Client: I have a 77-residue minibinder for a TonB C-terminal domain-containing protein from an unclassified Nostoc.

The target sequence is: MFDLTQHLEQLNFPSGFSGEIVFEFTLNKGRVGRVVLDEKASTLKDAVVVEKIKRSLLLWRVHPSTTGKVILTLHLHV

The starting design is: QYIRAKTINPEFERKVAKRYKKETGKNPSPEFVKKVRDAANDADSPEEGERALHRLAKSKEQKVYVRIFLEEARAMQ

How does it sit on the target?

Consultant: All the structures and binding changes here come from computed predictions for each variant, not from measurements. The binder's N-terminal strand runs antiparallel to a target strand, with Tyr2, Arg4, Lys6 and Ile8 making backbone hydrogen bonds to target His77, His75, Thr73 and Ile71. Between them, binder Ile3 rests against target Leu8, Glu9, Phe13 and Leu76, Ala5 against target Leu4 and Thr5, and Thr7 against target Met1 and Val70. Farther along, binder Pro46 meets target Phe2, and binder Met76 lies against target Met1 and Thr66.

Client: For binding to the target, is Q1L an upgrade or a downgrade?

Consultant: A predicted downgrade. Binder Gln1 hydrogen-bonds to the backbone of target Leu11 and leans on target Phe13. With leucine, the binder cannot be placed reliably. A leucine side chain makes no hydrogen bonds, so the loss of a polar anchor may be the cause. The starting design remains the parent sequence.

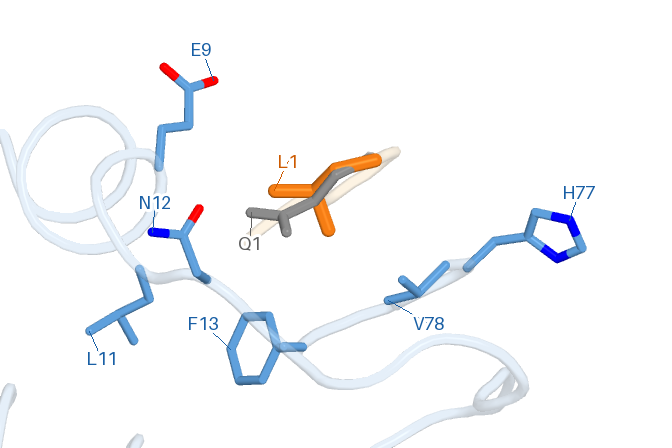
Q1L is shown near target Leu11, Asn12 and Phe13, with the old side chain gray, the new one orange and target residues blue. Dashes in these pictures mark polar contacts in a single prediction; a bond that most other predictions lack is treated as absent in the text.

Client: I need a binder at least as good as the parent sequence. Does S45V clear that bar?

Consultant: Yes, it is predicted to match it. Binder Ser45, in a loop, only grazes target Phe2, and valine finds no lasting contact. Binder Asn9 settles against target Val70 in this design, but there is no net benefit, and the mutation is not kept.

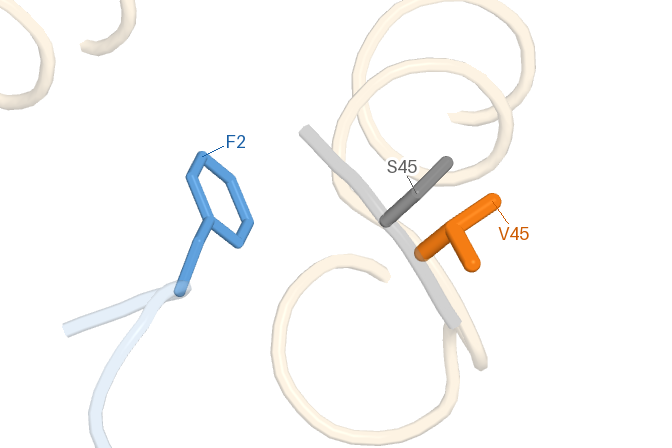
S45V is shown with target Phe2.

Client: Does R4L/T7R compromise recognition of the target?

Consultant: Yes, predicted recognition suffers. Binder Arg4 pairs with target His75 through the backbone, while Thr7 fits against target Met1 and Val70 and hydrogen-bonds to the Met1 backbone. The new design has no dependable pose. Arginine may be too long and charged for the threonine's niche, but the mutations are not separated, and both are dropped.

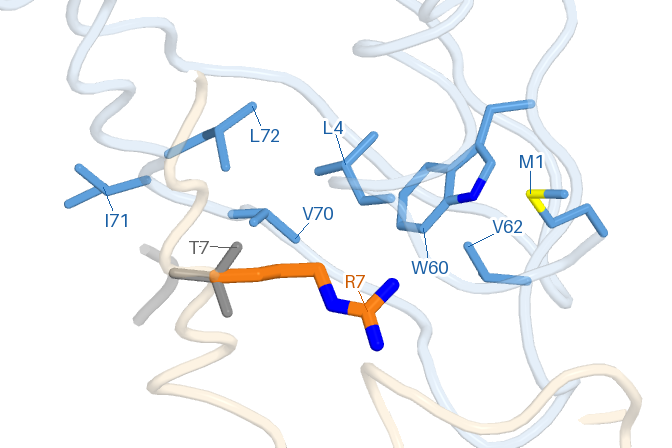
T7R is shown among target Met1, Leu4, Val70 and Leu72.

Client: Pick the right word for binding with R4K: stronger or weaker?

Consultant: Stronger, by prediction. Binder Lys4 makes the same backbone pairing with target His75 that arginine does. It keeps the positive charge with a smaller end group, but the contacts do not explain the gain. R4K enters the parent sequence.

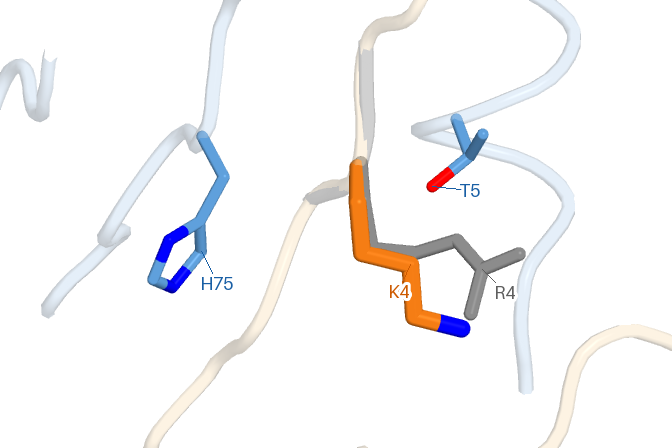
R4K is shown beside target Thr5 and His75.

Client: Is I3V/K4M an upgrade or a downgrade?

Consultant: A large downgrade in predicted binding. Binder Ile3 fills a mostly hydrophobic patch of target Leu8, Glu9, Phe13, Leu74 and Leu76, and Lys4 pairs with target His75. After the mutations, the binder's placement is uncertain. Valine, a carbon smaller, may underfill the patch, and methionine removes a charge. Either could matter, and neither is kept.

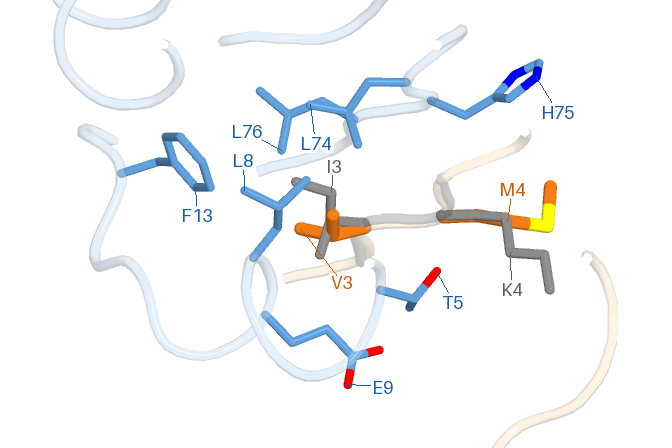
I3V/K4M is shown with target Leu8, Phe13, Leu74, His75 and Leu76.

Client: Is K6Q at least as good as the parent sequence?

Consultant: No, it is predicted to fall short. Like lysine, binder Gln6 pairs with the backbone of target Thr73 and lies against target His75. It even adds a hydrogen bond to His75, while binder Leu70 and Met76 gain contact with target Phe2 and Met1, respectively. Those additions do not explain a loss, though the missing positive charge might. Lys6 stays.

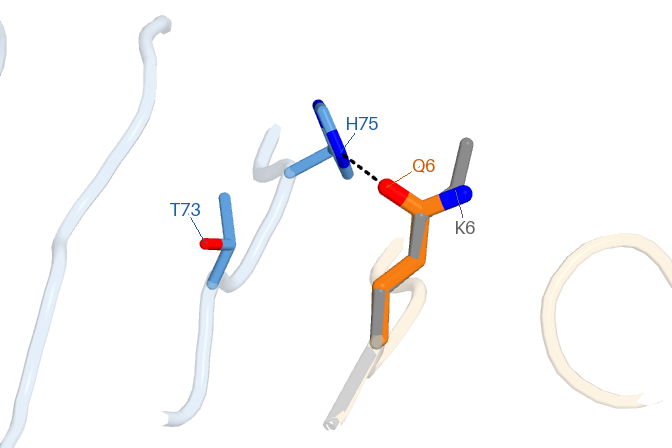
K6Q is shown beside target Thr73 and His75.

Client: Does N9P compromise recognition?

Consultant: Yes, modelled recognition is badly compromised. Binder Asn9 sits in the loop just past the strand, brushing target Thr67, Lys69 and Val70. With proline, no convincing arrangement emerges. Proline restricts the backbone and lacks an amide hydrogen, so it may distort the end of the paired strand. The parent sequence stands.

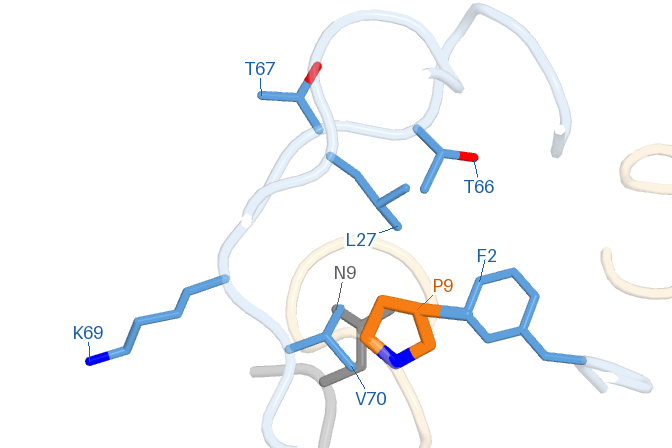
N9P is shown near target Thr67, Lys69 and Val70.

Client: Is binding stronger or weaker with K4S/E11F?

Consultant: It is expected to be much weaker. In the parent sequence, Lys4 pairs with target His75, and Glu11, in the binder's first helix, just reaches target Thr67 and Gly68. This design has no trustworthy pose. Both mutations remove a charge and one adds a bulky ring, but I cannot divide the blame. Neither carries forward.

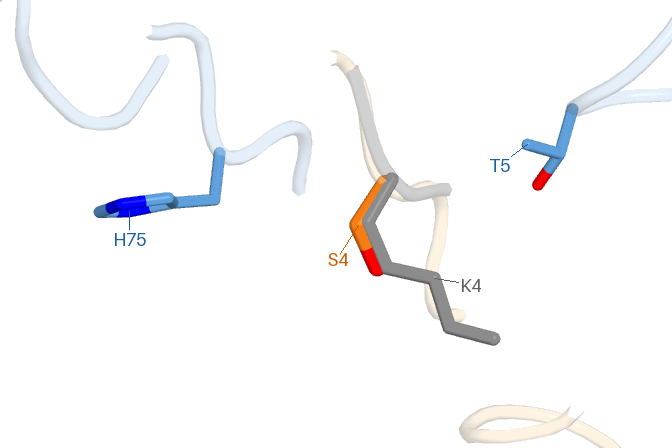
K4S is shown beside target Thr5 and His75.

Client: Would you call K4R/A5V an upgrade or a downgrade?

Consultant: A large predicted downgrade. Binder Ala5 nestles against target Leu4 and Thr5, next to the pairing of binder Lys4 with target His75, and the new design cannot be positioned with confidence. K4R simply restores the starting residue, so this is the starting design plus A5V. Since the starting design does dock, valine is implicated, probably because its branched side chain crowds a tight space. Lys4 and Ala5 stay.

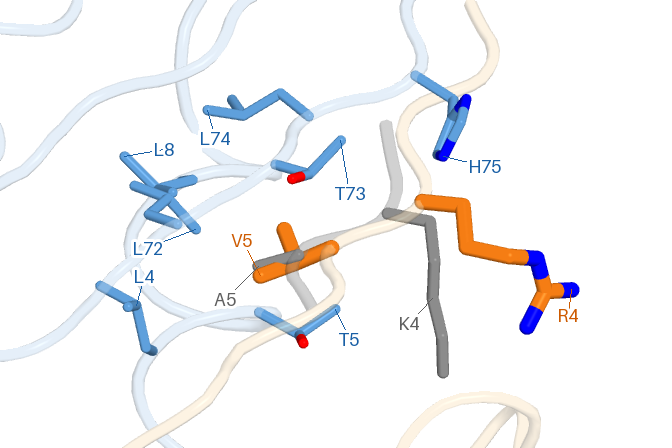
K4R/A5V is shown with target Leu4, Thr5, Leu8, Leu74 and His75.

Client: Does N9F clear the bar set by the parent sequence?

Consultant: Yes, and it is predicted to surpass it by a wide margin. Where asparagine only skims the surface, binder Phe9 lies against target Leu27, Thr66, Thr67, Gly68 and Val70. The ring plausibly covers nonpolar surface on Leu27 and Val70 that a small amide leaves exposed, and it does so without proline's backbone restriction. N9F joins R4K in the parent sequence.

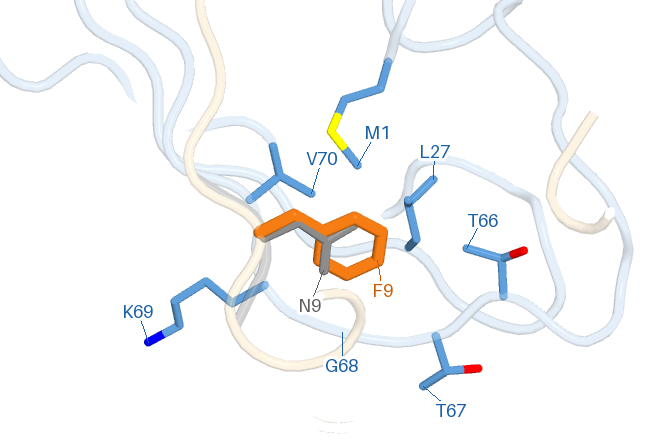
N9F is shown among target Leu27, Thr66, Thr67, Gly68 and Val70.

Client: Does K18R/H54K compromise recognition of the target?

Consultant: No, predicted recognition is essentially unaffected. These positions lie in the binder's first and third helices, and neither holds a contact with the target before or after mutation. That fits a neutral result, and the parent sequence is unchanged.

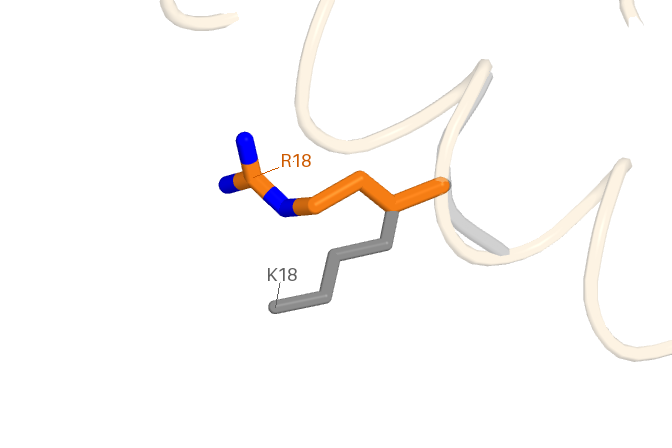
K18R is shown with no target residue close enough to draw.

Client: Which word fits binding with F69Y, stronger or weaker?

Consultant: Neither; it is computed to be about equal. Binder residue 69, in the fourth helix, has only glancing contact with target Phe2 with either ring, so the added hydroxyl seems to have little to do. Binder Thr7 gains contact with target Met1, without a clear benefit. Phe69 stays.

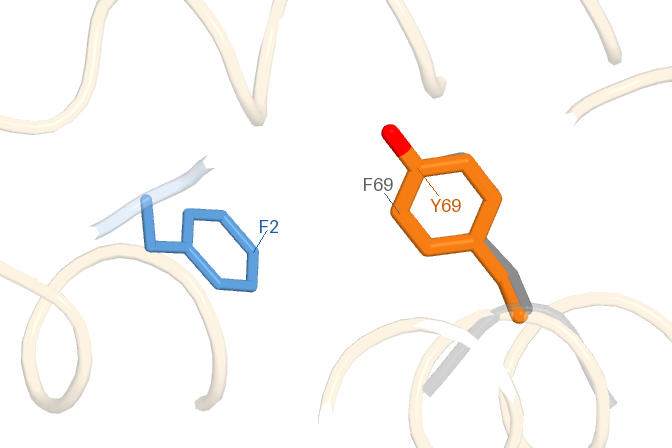
F69Y is shown with target Phe2.

Client: Is F9Y/S45F an upgrade or a downgrade?

Consultant: Neither; the prediction is a sideways move. Binder Tyr9 keeps contact with target Leu27, Thr67, Gly68 and Val70, trades Thr66 for Met1 and Phe2, and hydrogen-bonds to the Thr67 backbone. Binder Phe45 grazes target Gln6, where serine has no stable contact. The site around position 9 appears to accept either aromatic ring, although tyrosine is not tested alone. Neither mutation is kept.

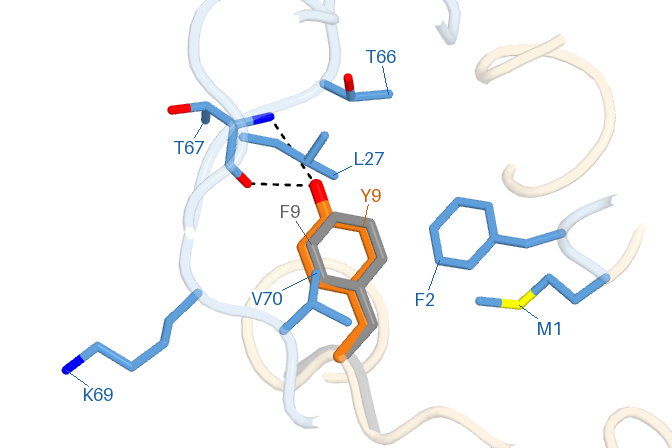
F9Y is shown among target Met1, Phe2, Leu27, Thr67 and Val70.

Client: I need to at least match the parent sequence. Does L70P manage that?

Consultant: No, it is predicted to fall far short. Binder Leu70, in the fourth helix, rests on target Phe2, and the proline design has no reliable placement. Proline removes much of that hydrophobic reach and interrupts helical hydrogen bonding, so it may also disturb the helix that presents binder Met76. Leu70 stays.

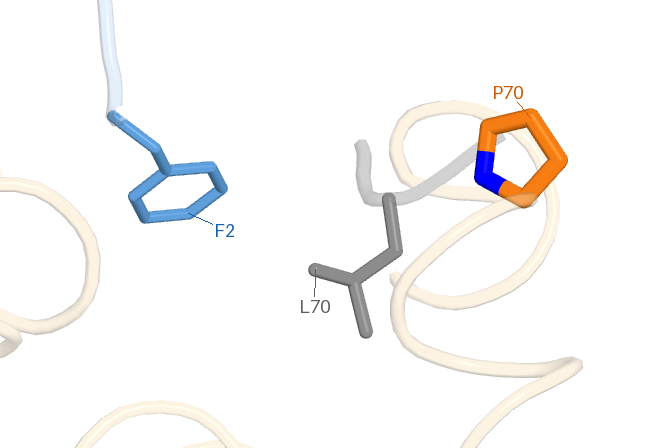
L70P is shown near target Phe2, with the variant laid onto the parent sequence's pose.

Client: Does K18R/Y20M compromise recognition?

Consultant: No, predicted recognition improves. Both positions are in the binder's first helix and have no persistent target contact before or after, so the contacts offer no explanation. An effect on the binder's own fold is possible. The neutral result for K18R/H54K hints at Y20M, but no design isolates it. Both mutations enter the parent sequence.

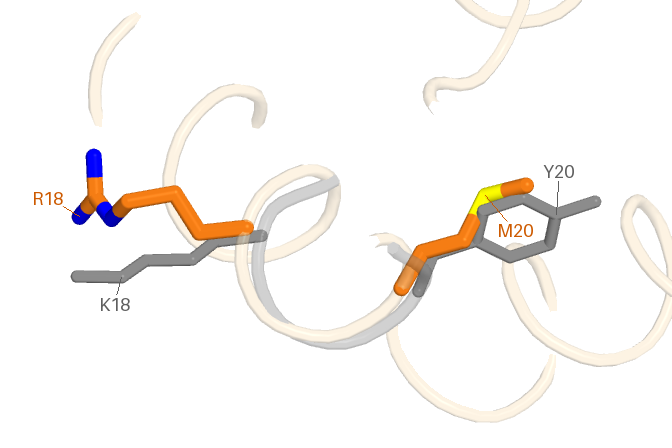
K18R/Y20M is shown with no target residue near enough to draw.

Client: Does D44M make binding stronger or weaker?

Consultant: Neither; modelled binding is about equal. Binder Asp44, in a loop, lightly brushes target Phe2, and methionine makes no lasting contact. Binder Tyr2 picks up contact with target His75, to no evident advantage. The mutation is not kept.

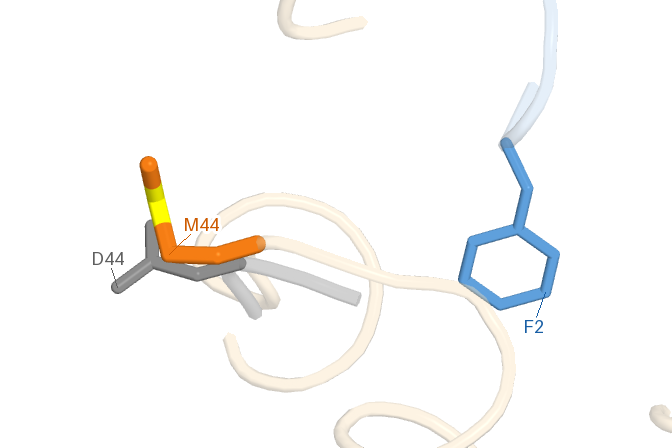
D44M is shown with target Phe2.

Client: And D44S, upgrade or downgrade?

Consultant: Neither; it is predicted to be a sideways move. Binder Ser44 skims target Phe2 just as aspartate does, which suggests that the negative charge matters little here. The parent sequence keeps Asp44.

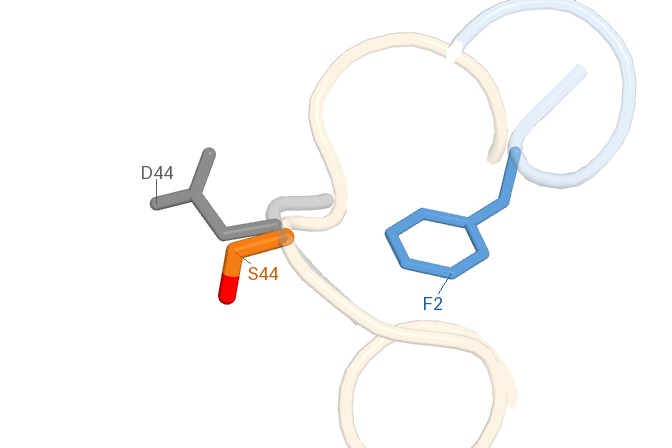
D44S is shown near target Phe2.

Client: Does D44L clear the bar of the parent sequence?

Consultant: Yes, its predicted binding matches it. Binder Leu44, like aspartate, only grazes target Phe2. Charged, small polar and hydrophobic residues all fare alike here, so the position is probably too peripheral to exploit that ring. The mutation is not carried forward.

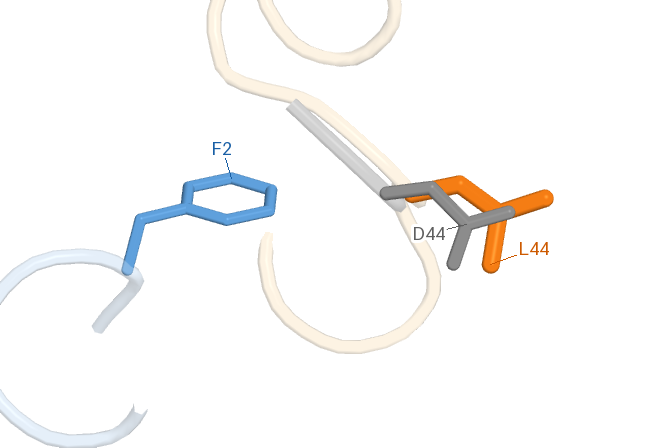
D44L is shown alongside target Phe2.

Client: Which design is best overall?

Consultant: The one carrying R4K/N9F/K18R/Y20M. It is predicted to bind far better than the starting design, and its interface is modelled with confidence.

Its sequence is: QYIKAKTIFPEFERKVARRMKKETGKNPSPEFVKKVRDAANDADSPEEGERALHRLAKSKEQKVYVRIFLEEARAMQ

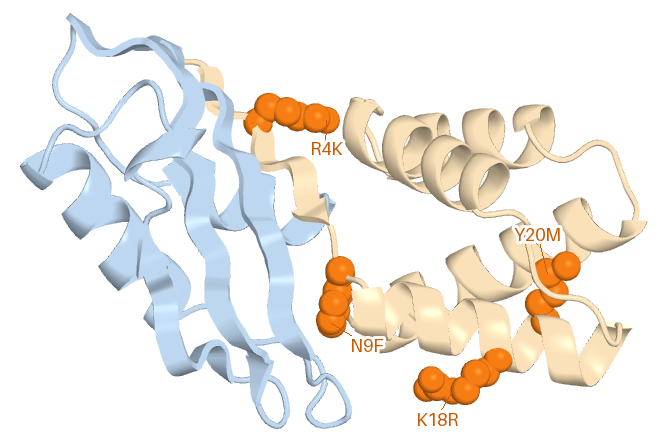
The whole final complex is shown with the target pale blue, the binder pale orange and the R4K/N9F/K18R/Y20M side chains as orange spheres.

Client: What does this target want from a binder?

Consultant: The predictions favor a strand whose positions 2, 4, 6 and 8 pair with the target backbone from His77 to Ile71. Along the binder, they prefer glutamine to leucine at 1, lysine to arginine at 4, and lysine to glutamine at 6. Position 5 appears to need something as small as alanine. Isoleucine at 3 and threonine at 7 are worth keeping for their fit against largely hydrophobic patches, though that evidence comes from paired mutations.

The largest predicted gain comes from an aromatic ring at binder position 9, against target Leu27 and Val70. Nonpolar side chains support the strand from the helices, with binder Pro46 at target Phe2 and binder Met76 at target Met1, Val62 and Thr66. Binder Arg18 and Met20 are favored as a pair, for reasons that remain unclear, while the mutations at 44, 45 and 69 offer little. The predictions argue against proline at 9 or 70, extra bulk at 5 and, less certainly, a smaller residue at 3 or a long, charged one at 7.